# Substitutions in a nanobody against a cyanobacterial nucleotidyl transferase domain

The surface this nanobody covers is built from helix, strand and loop, with exposed hydrophobic side chains lying beside acidic and basic ones. It belongs to a polymerase nucleotidyl transferase domain-containing protein from Cyanophyceae.

Target sequence: MNINQLIQEKREEIIMIAAKHGASNLRIFGSVARGEADENSDLDLLIDYDSKKRSPWFPLRLIRELETLLGCKVDIVTEQGLKDRIKERVLQEAMRL

Starting nanobody: QVQLVESGGGLVQPRGSLRLSCAASGFTFSLYIMSWYRQAPGKEREMVSTIMKNGGITNYSDSVKGRFTISRDNAKNTVYLHMNSLKPEDTAVYYCNAYRRGSEPWGQGTQVTVSS

Here is the predicted structure of the unmutated complex.
């Protein structure tokens, strides 16, 4: 599976699913963003979200829906969830969805 | 052998505190999203709290926000639920759940009873 092609084909659906769960400003980082992904790689997404709007199901339902759509493992982080030592590298490599 | 074992339940007075633990074995704990659920007699199982694999995102049901805290220690393969200001409505069997695509083991549960 070419994960980059799949992400482009499903771009609007990914954004709609994320918005339904209160997530926005989706950015891809990690092996997919660096062009190092293989068929076993996770999709790493950096997001913003409104903490006042999140349900008790966040982020589990978001992850499940994206995994179903894309057929691969999905990991979700926020800037606050990034360790300080890697935060700048992640933000520099991040590719806006 | 995949296993989740909850502990720390018991009988507690209202406004009391408990700490639940869930010890994991048989899988790579650090790759899983961990959650606590609970089920009171005659009611459906409901989510209590969720924590991402790096601990960066935590979430809580409205009924426990401000009173419960979820945390995890990936070195000990353990997730915790610190329960403060307990109410009789918190009485339930509490279940540990782990999630990764293709794998969602459950624990057997630990009883928490808050006296009325």
């Amino acid at each position: 599976m070419n994960i980059n092609q799949l992400i482009q084909e499903k771009r609007e659906e990914i954004i709609m699913i994320a918005a339904k769960h209160g997530a926005s400003n989706l950015r891809i980082f990690g092996s997919v963003a660096r062009g190092e992904a293989d068929e076993n790689s996770d999709l790493d997404l950096l997001i913003d979200y409104d903490s006042k709007k999140r349900s008790p199901w966040f982020p589990l339902r978001l992850i499940r829906e994206l995994e179903t759509l894309l057929g691969c493992k999905v990991d979700i982080v926020t800037e606050q969830g990034l360790k300080d030592r890697i935060k700048e590298r992640v933000l520099q490599e991040a590719m806006r969805l | 052998q995949v296993q989740l074992v909850e502990s720390g339940g018991g009988l507690v007075q209202p406004r009391g505190s408990l700490r639940l633990s869930c010890a994991a074995s048989g899988f790579t704990f650090s790759l899983y999203i961990m959650s606590w659920y609970r089920q009171a007699p005659g009611k459906e199982r409901e989510m209590v709290s969720t924590i991402m694999k790096n601990g960066g995102i935590t979430n809580y049901s409205d009924s426990v926000k401000g009173r419960f805290t979820i945390s995890r220690d990936n070195a000990k393969n353990t997730v915790y639920l610190h329960m403060n200001s307990l109410k009789p409505e918190d009485t339930a069997v509490y279940y540990c759940n782990a999630y990764r695509r293709g794998s969602e083991p459950w624990g057997q549960g630990t009883q928490v009873t808050v006296s009325s």

Residues are numbered sequentially along each chain, without an antibody numbering scheme. All structures and effects on binding are computed, and none is measured at the bench. Substitutions are always in the binder, and each mutant is made from and compared with the reference, the best design so far.

## Ile33Ser + Arg100Pro

Ile33 in CDR1 rests on target Leu60 and Ile63, while Arg100 in CDR3 lies against the like-charged target Lys73. Replacing them with serine and proline is predicted to loosen the binder's hold greatly, so the starting design remains the reference. No reliable complex emerges. Serine removes hydrophobic surface and proline restricts the loop backbone, and either could be responsible.

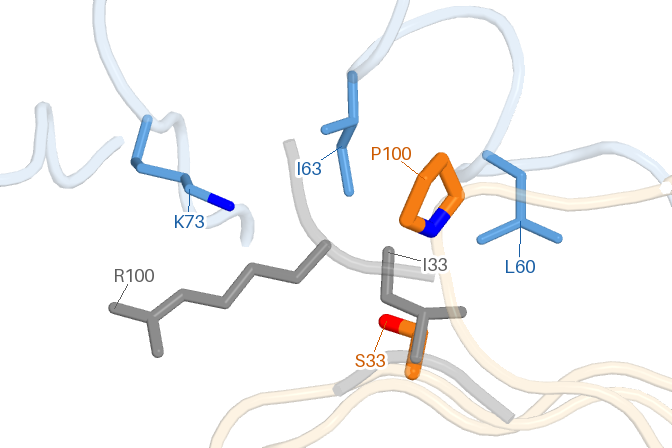
Ile33Ser + Arg100Pro near target Leu60, Ile63 and Lys73, with old side chains in gray, new ones in orange and target residues in blue. In every panel, a dashed line is a polar contact in that particular model; some don't hold up in repeat predictions, and the text doesn't count them.

## Tyr99Glu

Tyr99 in CDR3 packs against target Leu60 and Arg64 and hydrogen bonds to target Glu67. Glutamate here likely leaves the binder neither tighter nor looser, and is not kept. Glu99 retains only the Leu60 contact. The binder shifts, leaving target Ile63 but gaining contacts at target Trp57 and Gly81, which may offset the losses.

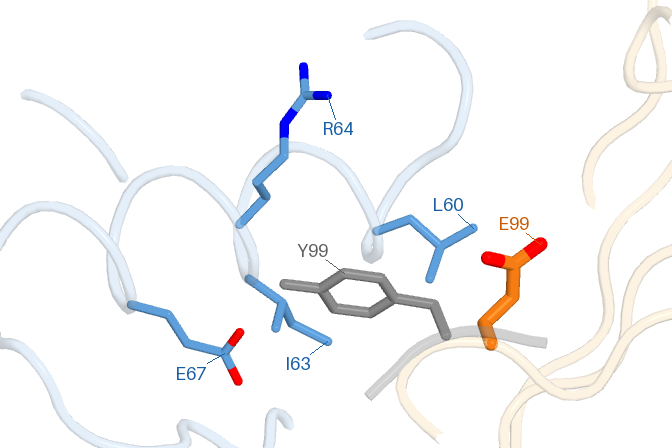
Tyr99Glu with target Leu60, Ile63, Arg64 and Glu67.

## Tyr99Gln + Arg100Asp

This mutant replaces both the tyrosine that reaches target Leu60, Arg64 and Glu67 and the arginine beside target Lys73. The pair weakens predicted binding and is dropped. The pose shifts, Gln99 touches only Leu60, and Asp100 sits near target Asp75. Repulsion between these carboxylates is a plausible cost, though it cannot be separated from the loss of the tyrosine.

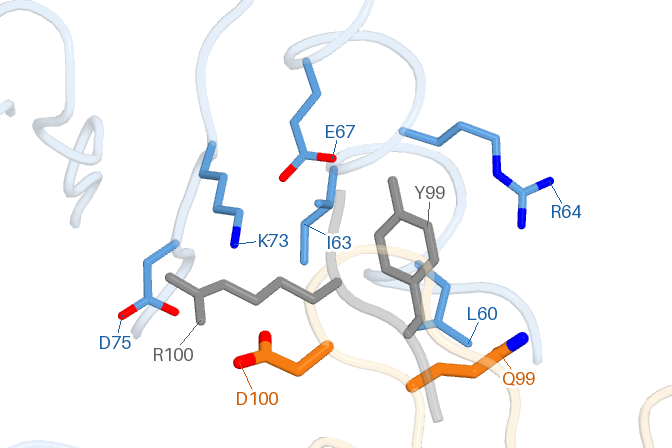
Tyr99Gln + Arg100Asp with target Leu60, Ile63, Arg64, Glu67, Lys73 and Asp75.

## Gly56Phe + Arg101Ile

Gly56 in CDR2 grazes target Thr78 and Gly81, and Arg101 in CDR3 lies along target Glu67, Gly71, Cys72 and Lys73. With both made hydrophobic, the modelled hold is far looser and the reference stands. The binder has no dependable placement, so no contacts explain the result. A bulky ring may crowd CDR2, or isoleucine may suit its charged surroundings poorly.

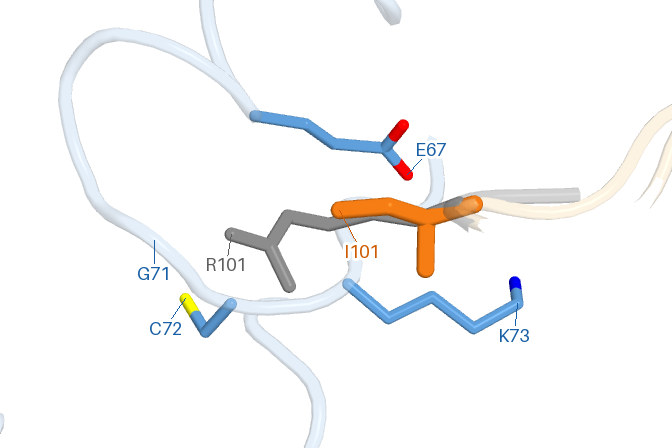
Arg101Ile with target Glu67, Gly71, Cys72 and Lys73.

## Asn54Asp

Asn54 in CDR2 has no lasting contact with the target. Aspartate likely makes the binder tighter, and this mutant becomes the reference. Asp54 settles against target Gly81 and hydrogen bonds to its backbone. The whole binder shifts away from target Ile63: its Ile33 reaches target Pro59, Thr50 meets target Trp57, and Lys53 bonds to the backbone of target Ile76. The gain may owe as much to this new seating as to the aspartate itself.

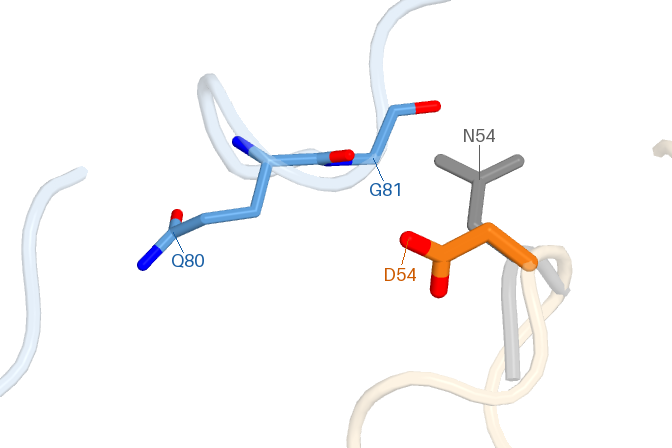
Asn54Asp with target Gln80 and Gly81, the old binder laid onto the new pose.

## Thr58Ile + Arg101Leu

The backbone of Thr58 in CDR2 hydrogen bonds to target Arg54, and Arg101 now forms salt bridges with target Asp42 and Asp44. The two hydrophobic replacements greatly weaken predicted binding and are discarded. Ile58 makes no steady contact, Leu101 lies on target Glu67, Cys72 and Lys73, and the recently gained backbone bonds to target Ile76 and Gly81 disappear. Leucine cannot pair with aspartates, which probably contributes, although neither change is tested alone.

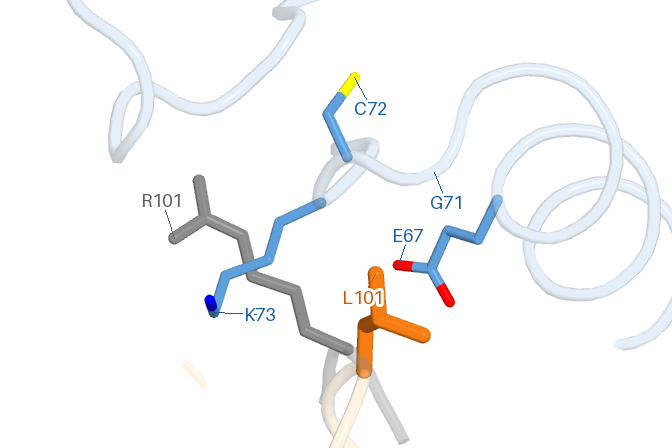
Arg101Leu with target Glu67, Gly71, Cys72 and Lys73, the old binder laid onto the new pose.

## Thr50Ser + Lys53Gln

In CDR2, Thr50 touches target Trp57, while Lys53 pairs with target Asp75 and bonds to the backbone of target Ile76. Serine and glutamine give a tighter computed hold, and both enter the reference. Ser50 still meets Trp57, Gln53 keeps the backbone bond, and binder Met52 gains a contact with target Thr78. The lysine's salt bridge therefore seems dispensable, but the contacts do not show which substitution brings the gain.

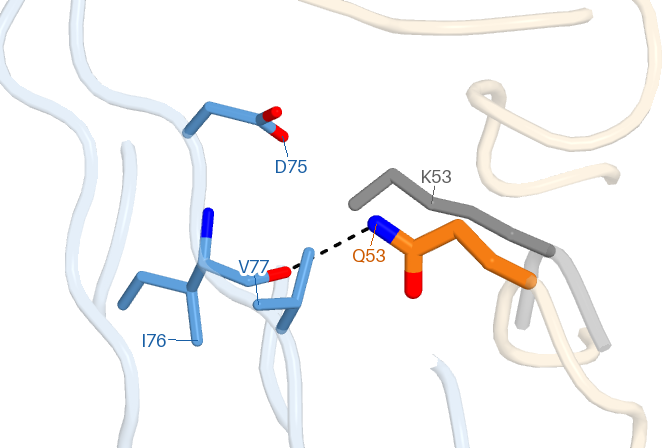
Lys53Gln with target Asp75, Ile76 and Val77.

## Gly56Glu

Gly56 now only brushes target Tyr49. Glutamate likely leaves affinity about where it was, and the reference is unchanged. Glu56 hydrogen bonds to target Thr78 and lies against target Gln80. However, binder Met52 leaves Thr78, and binder Thr58 and Asn59 lose their bonds to target Arg54, so gains and losses appear to cancel.

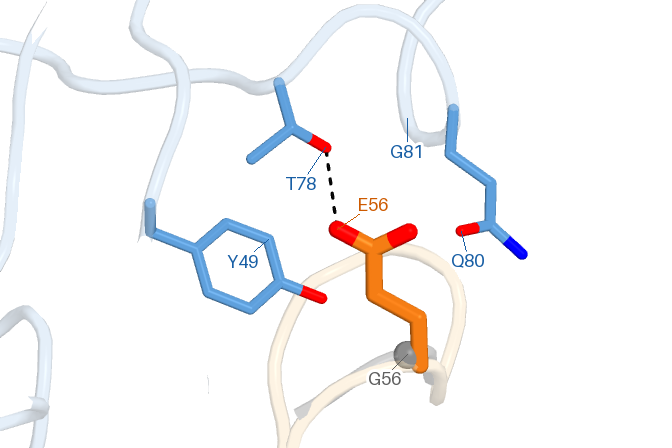
Gly56Glu with target Tyr49, Thr78, Gln80 and Gly81.

## Ser30Gly

Ser30 in CDR1 hydrogen bonds to target Lys83. Removing its side chain leaves predicted binding much as it is, and the serine stays. Gly30 has no steady partner, which suggests the bond is worth little, as is common where water can take a partner's place.

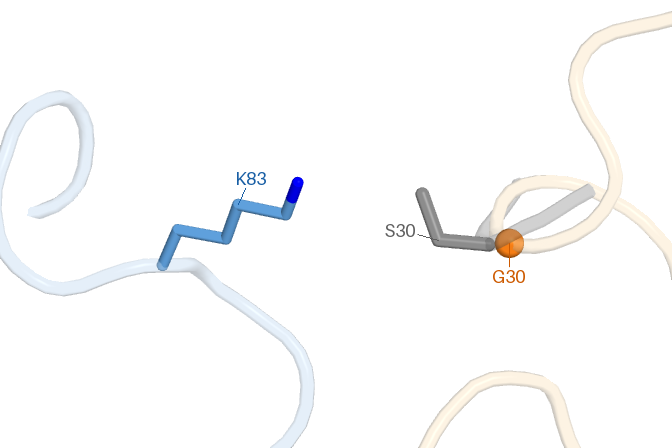
Ser30Gly with target Lys83.

## Asp54Asn + Gly56Glu

Asp54 rests on target Gln80 and Gly81, and Gly56 scarcely reaches target Tyr49. Restoring asparagine while adding glutamate tightens the modelled hold, making this the new reference. Asn54 bonds to the backbone of Gln80 and stays against Gly81. Glu56 hydrogen bonds to target Tyr49 and Thr78 and packs against both, as well as Gln80.

The same glutamate gave no predicted gain beside Asp54. Neighboring carboxylates may repel each other, so a neutral residue at 54 could let Glu56 settle. Asp54Asn is not tested alone in this background, however, so the credit belongs to the pair.

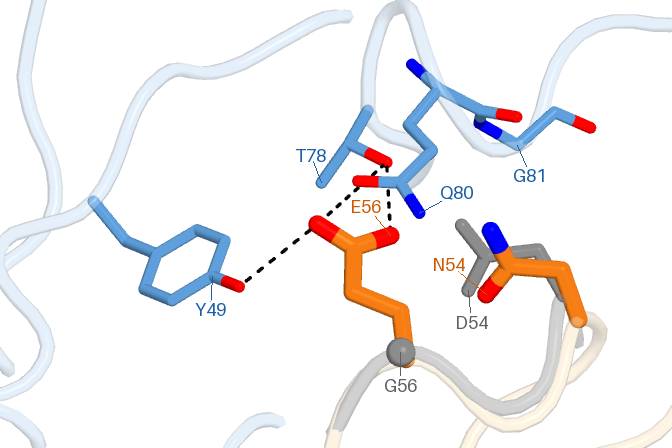
Asp54Asn + Gly56Glu with target Tyr49, Thr78, Gln80 and Gly81.

## Tyr99Arg

Tyr99 still lies on target Leu60 and Arg64 and bonds to target Glu67. Arginine likely makes the binder looser and is not adopted. Arg99 forms a salt bridge with Glu67, but the tyrosine's packing is gone, as is the salt bridge from binder Glu104 to Arg64. A positive charge so near Arg64 may disturb more than it adds.

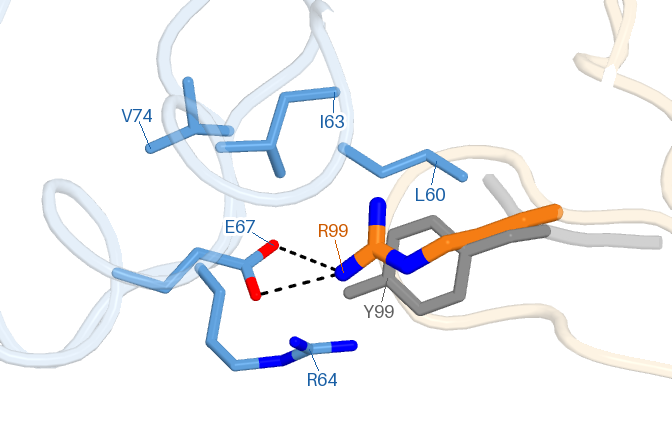
Tyr99Arg with target Leu60, Ile63, Arg64, Glu67 and Val74.

## Ser50Arg + Glu104Met

Ser50 sits against target Trp57, and Glu104 in CDR3 pairs with target Arg64. Arginine and methionine sharply weaken computed binding, so neither is kept. Arg50 reaches target Leu60 and the backbone of target Pro56, while Met104 makes only glancing contact. Binder Ile33 loses Leu60 and framework Met47 loses Trp57. The long arginine may disrupt this hydrophobic patch, and the missing salt bridge may add to the cost.

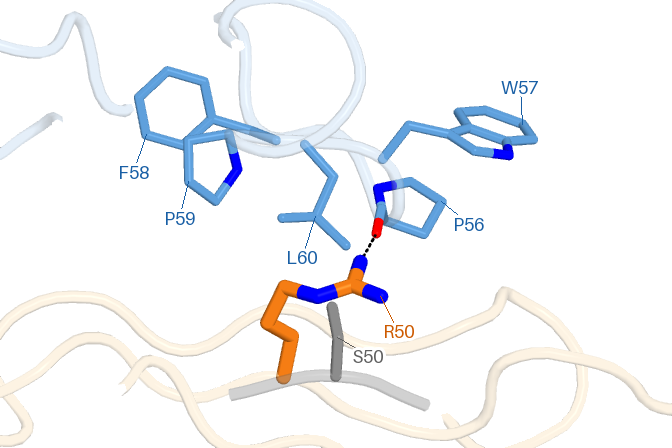
Ser50Arg with target Pro56, Trp57, Phe58, Pro59 and Leu60.

## Tyr99Arg + Arg100Leu

Beside Tyr99 and its contacts with target Leu60, Arg64 and Glu67, Arg100 now forms a salt bridge with target Asp75. Changing both gives a looser predicted hold, and the reference remains. Arg99 pairs with Glu67 but approaches the like-charged target Lys73, which Leu100 only skims. Binder Glu56 also loses target Tyr49. Tyr99Arg is unfavorable by itself, so leucine's share is unclear, but it offers no rescue.

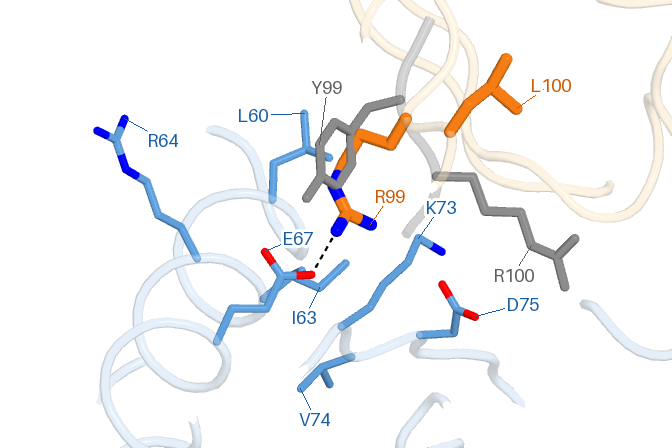
Tyr99Arg + Arg100Leu with target Leu60, Ile63, Arg64, Glu67, Lys73, Val74 and Asp75.

## Arg100His + Arg101Tyr

Arg100 pairs with target Asp75, and Arg101 with target Asp42, Asp44 and Asp75. Histidine and tyrosine likely make a looser binder and are set aside. His100 hardly reaches Asp75. Tyr101 packs broadly and hydrogen bonds to Asp44, but the salt bridges are gone, along with the bonds from binder Gln53 and Asn54 to the target backbone. Aromatic packing seems a poor substitute for positive charge at this acidic cluster.

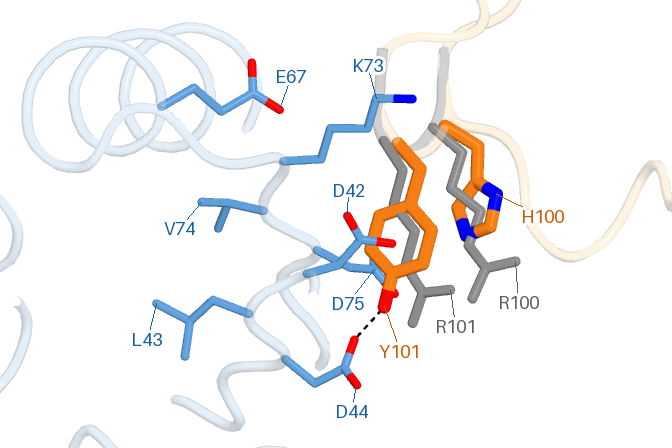
Arg100His + Arg101Tyr with target Asp42, Leu43, Asp44, Glu67, Lys73, Val74 and Asp75.

## Ser50Gly + Gly102Asp

Ser50 contacts target Trp57, and Gly102 in CDR3 lightly touches target Glu67 and Lys73. This pair greatly weakens predicted binding and is not carried forward. Gly50 nearly loses Trp57, and Asp102 finds no steady partner. These small contact changes do not account for so large an effect. The loop may need glycine's flexibility at 102, or an added acid may be unwelcome near Glu67.

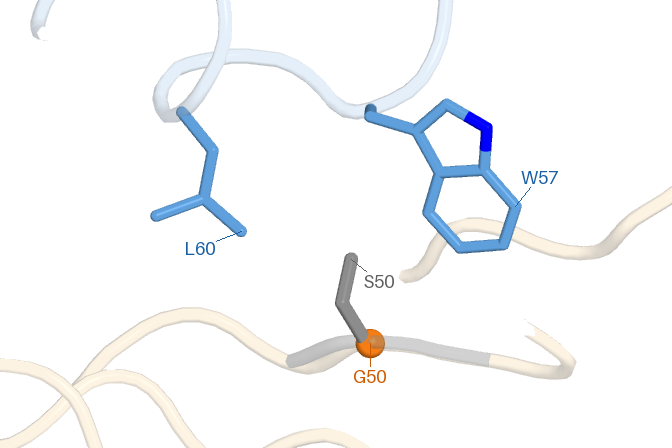
Ser50Gly with target Trp57 and Leu60.

## Arg100Asp

This substitution reverses the charge of the arginine paired with target Asp75. The modelled hold is looser, and the reference is retained. Asp100 only grazes target Lys73, and binder Arg101 loses its salt bridge to target Asp44. With no other substitution present, this is the clearest sign that position 100 benefits from positive charge in this pose.

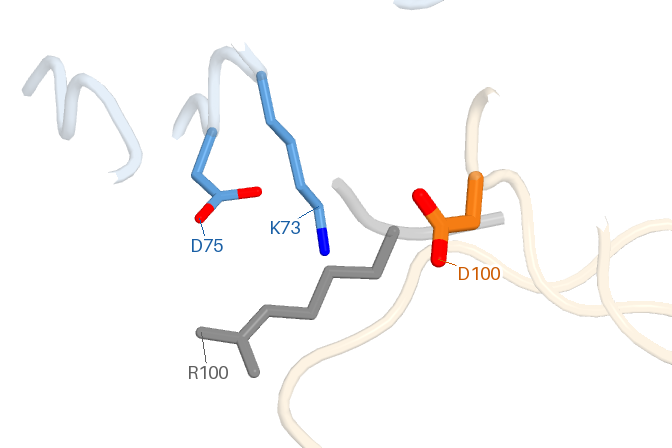
Arg100Asp with target Lys73 and Asp75.

## The resulting design and what the target favors

The best design carries Thr50Ser + Lys53Gln + Gly56Glu, with position 54 back to asparagine. It is predicted to bind far more tightly than the starting nanobody, through a confidently modelled interface.

Best design: QVQLVESGGGLVQPRGSLRLSCAASGFTFSLYIMSWYRQAPGKEREMVSSIMQNGEITNYSDSVKGRFTISRDNAKNTVYLHMNSLKPEDTAVYYCNAYRRGSEPWGQGTQVTVSS

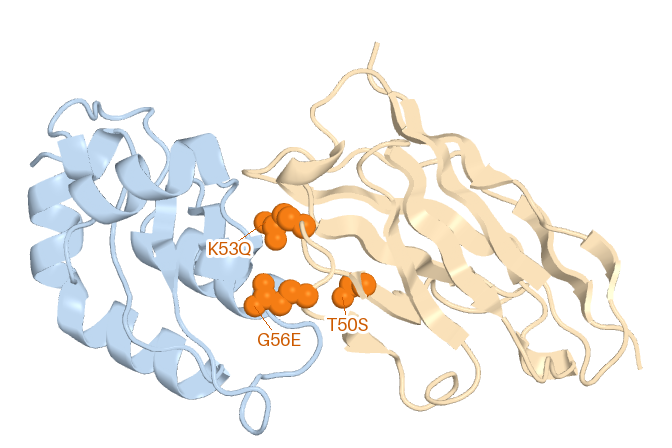
The whole complex, with the target in pale blue, the binder in pale orange and side chains that differ from the start as orange spheres.

The predictions favor hydrophobic cover for target Trp57, Phe58, Pro59 and Leu60, supplied by binder Ile33, Met47, Met52 and Ile57, with a small serine at 50 against Trp57. Beside this patch, they favor polar CDR2 side chains: neutral Gln53 and Asn54 bond to the target backbone, while Glu56 reaches target Tyr49 and Thr78. Binder Asn59 holds target Arg54, whereas the bond from binder Ser30 appears optional.

In CDR3, the predictions favor Arg100 and Arg101 facing the acidic cluster of target Asp42, Asp44 and Asp75. They also favor keeping Tyr99 on target Leu60, Arg64 and Glu67, with binder Glu104 paired to Arg64.

They argue against arginine at 99 and aspartate at 100, and find no gain from having acids at both 54 and 56. On the weaker evidence of paired substitutions, they also discourage serine at 33, arginine or glycine at 50, phenylalanine at 56, uncharged replacements at 100 or 101, and aspartate at 102.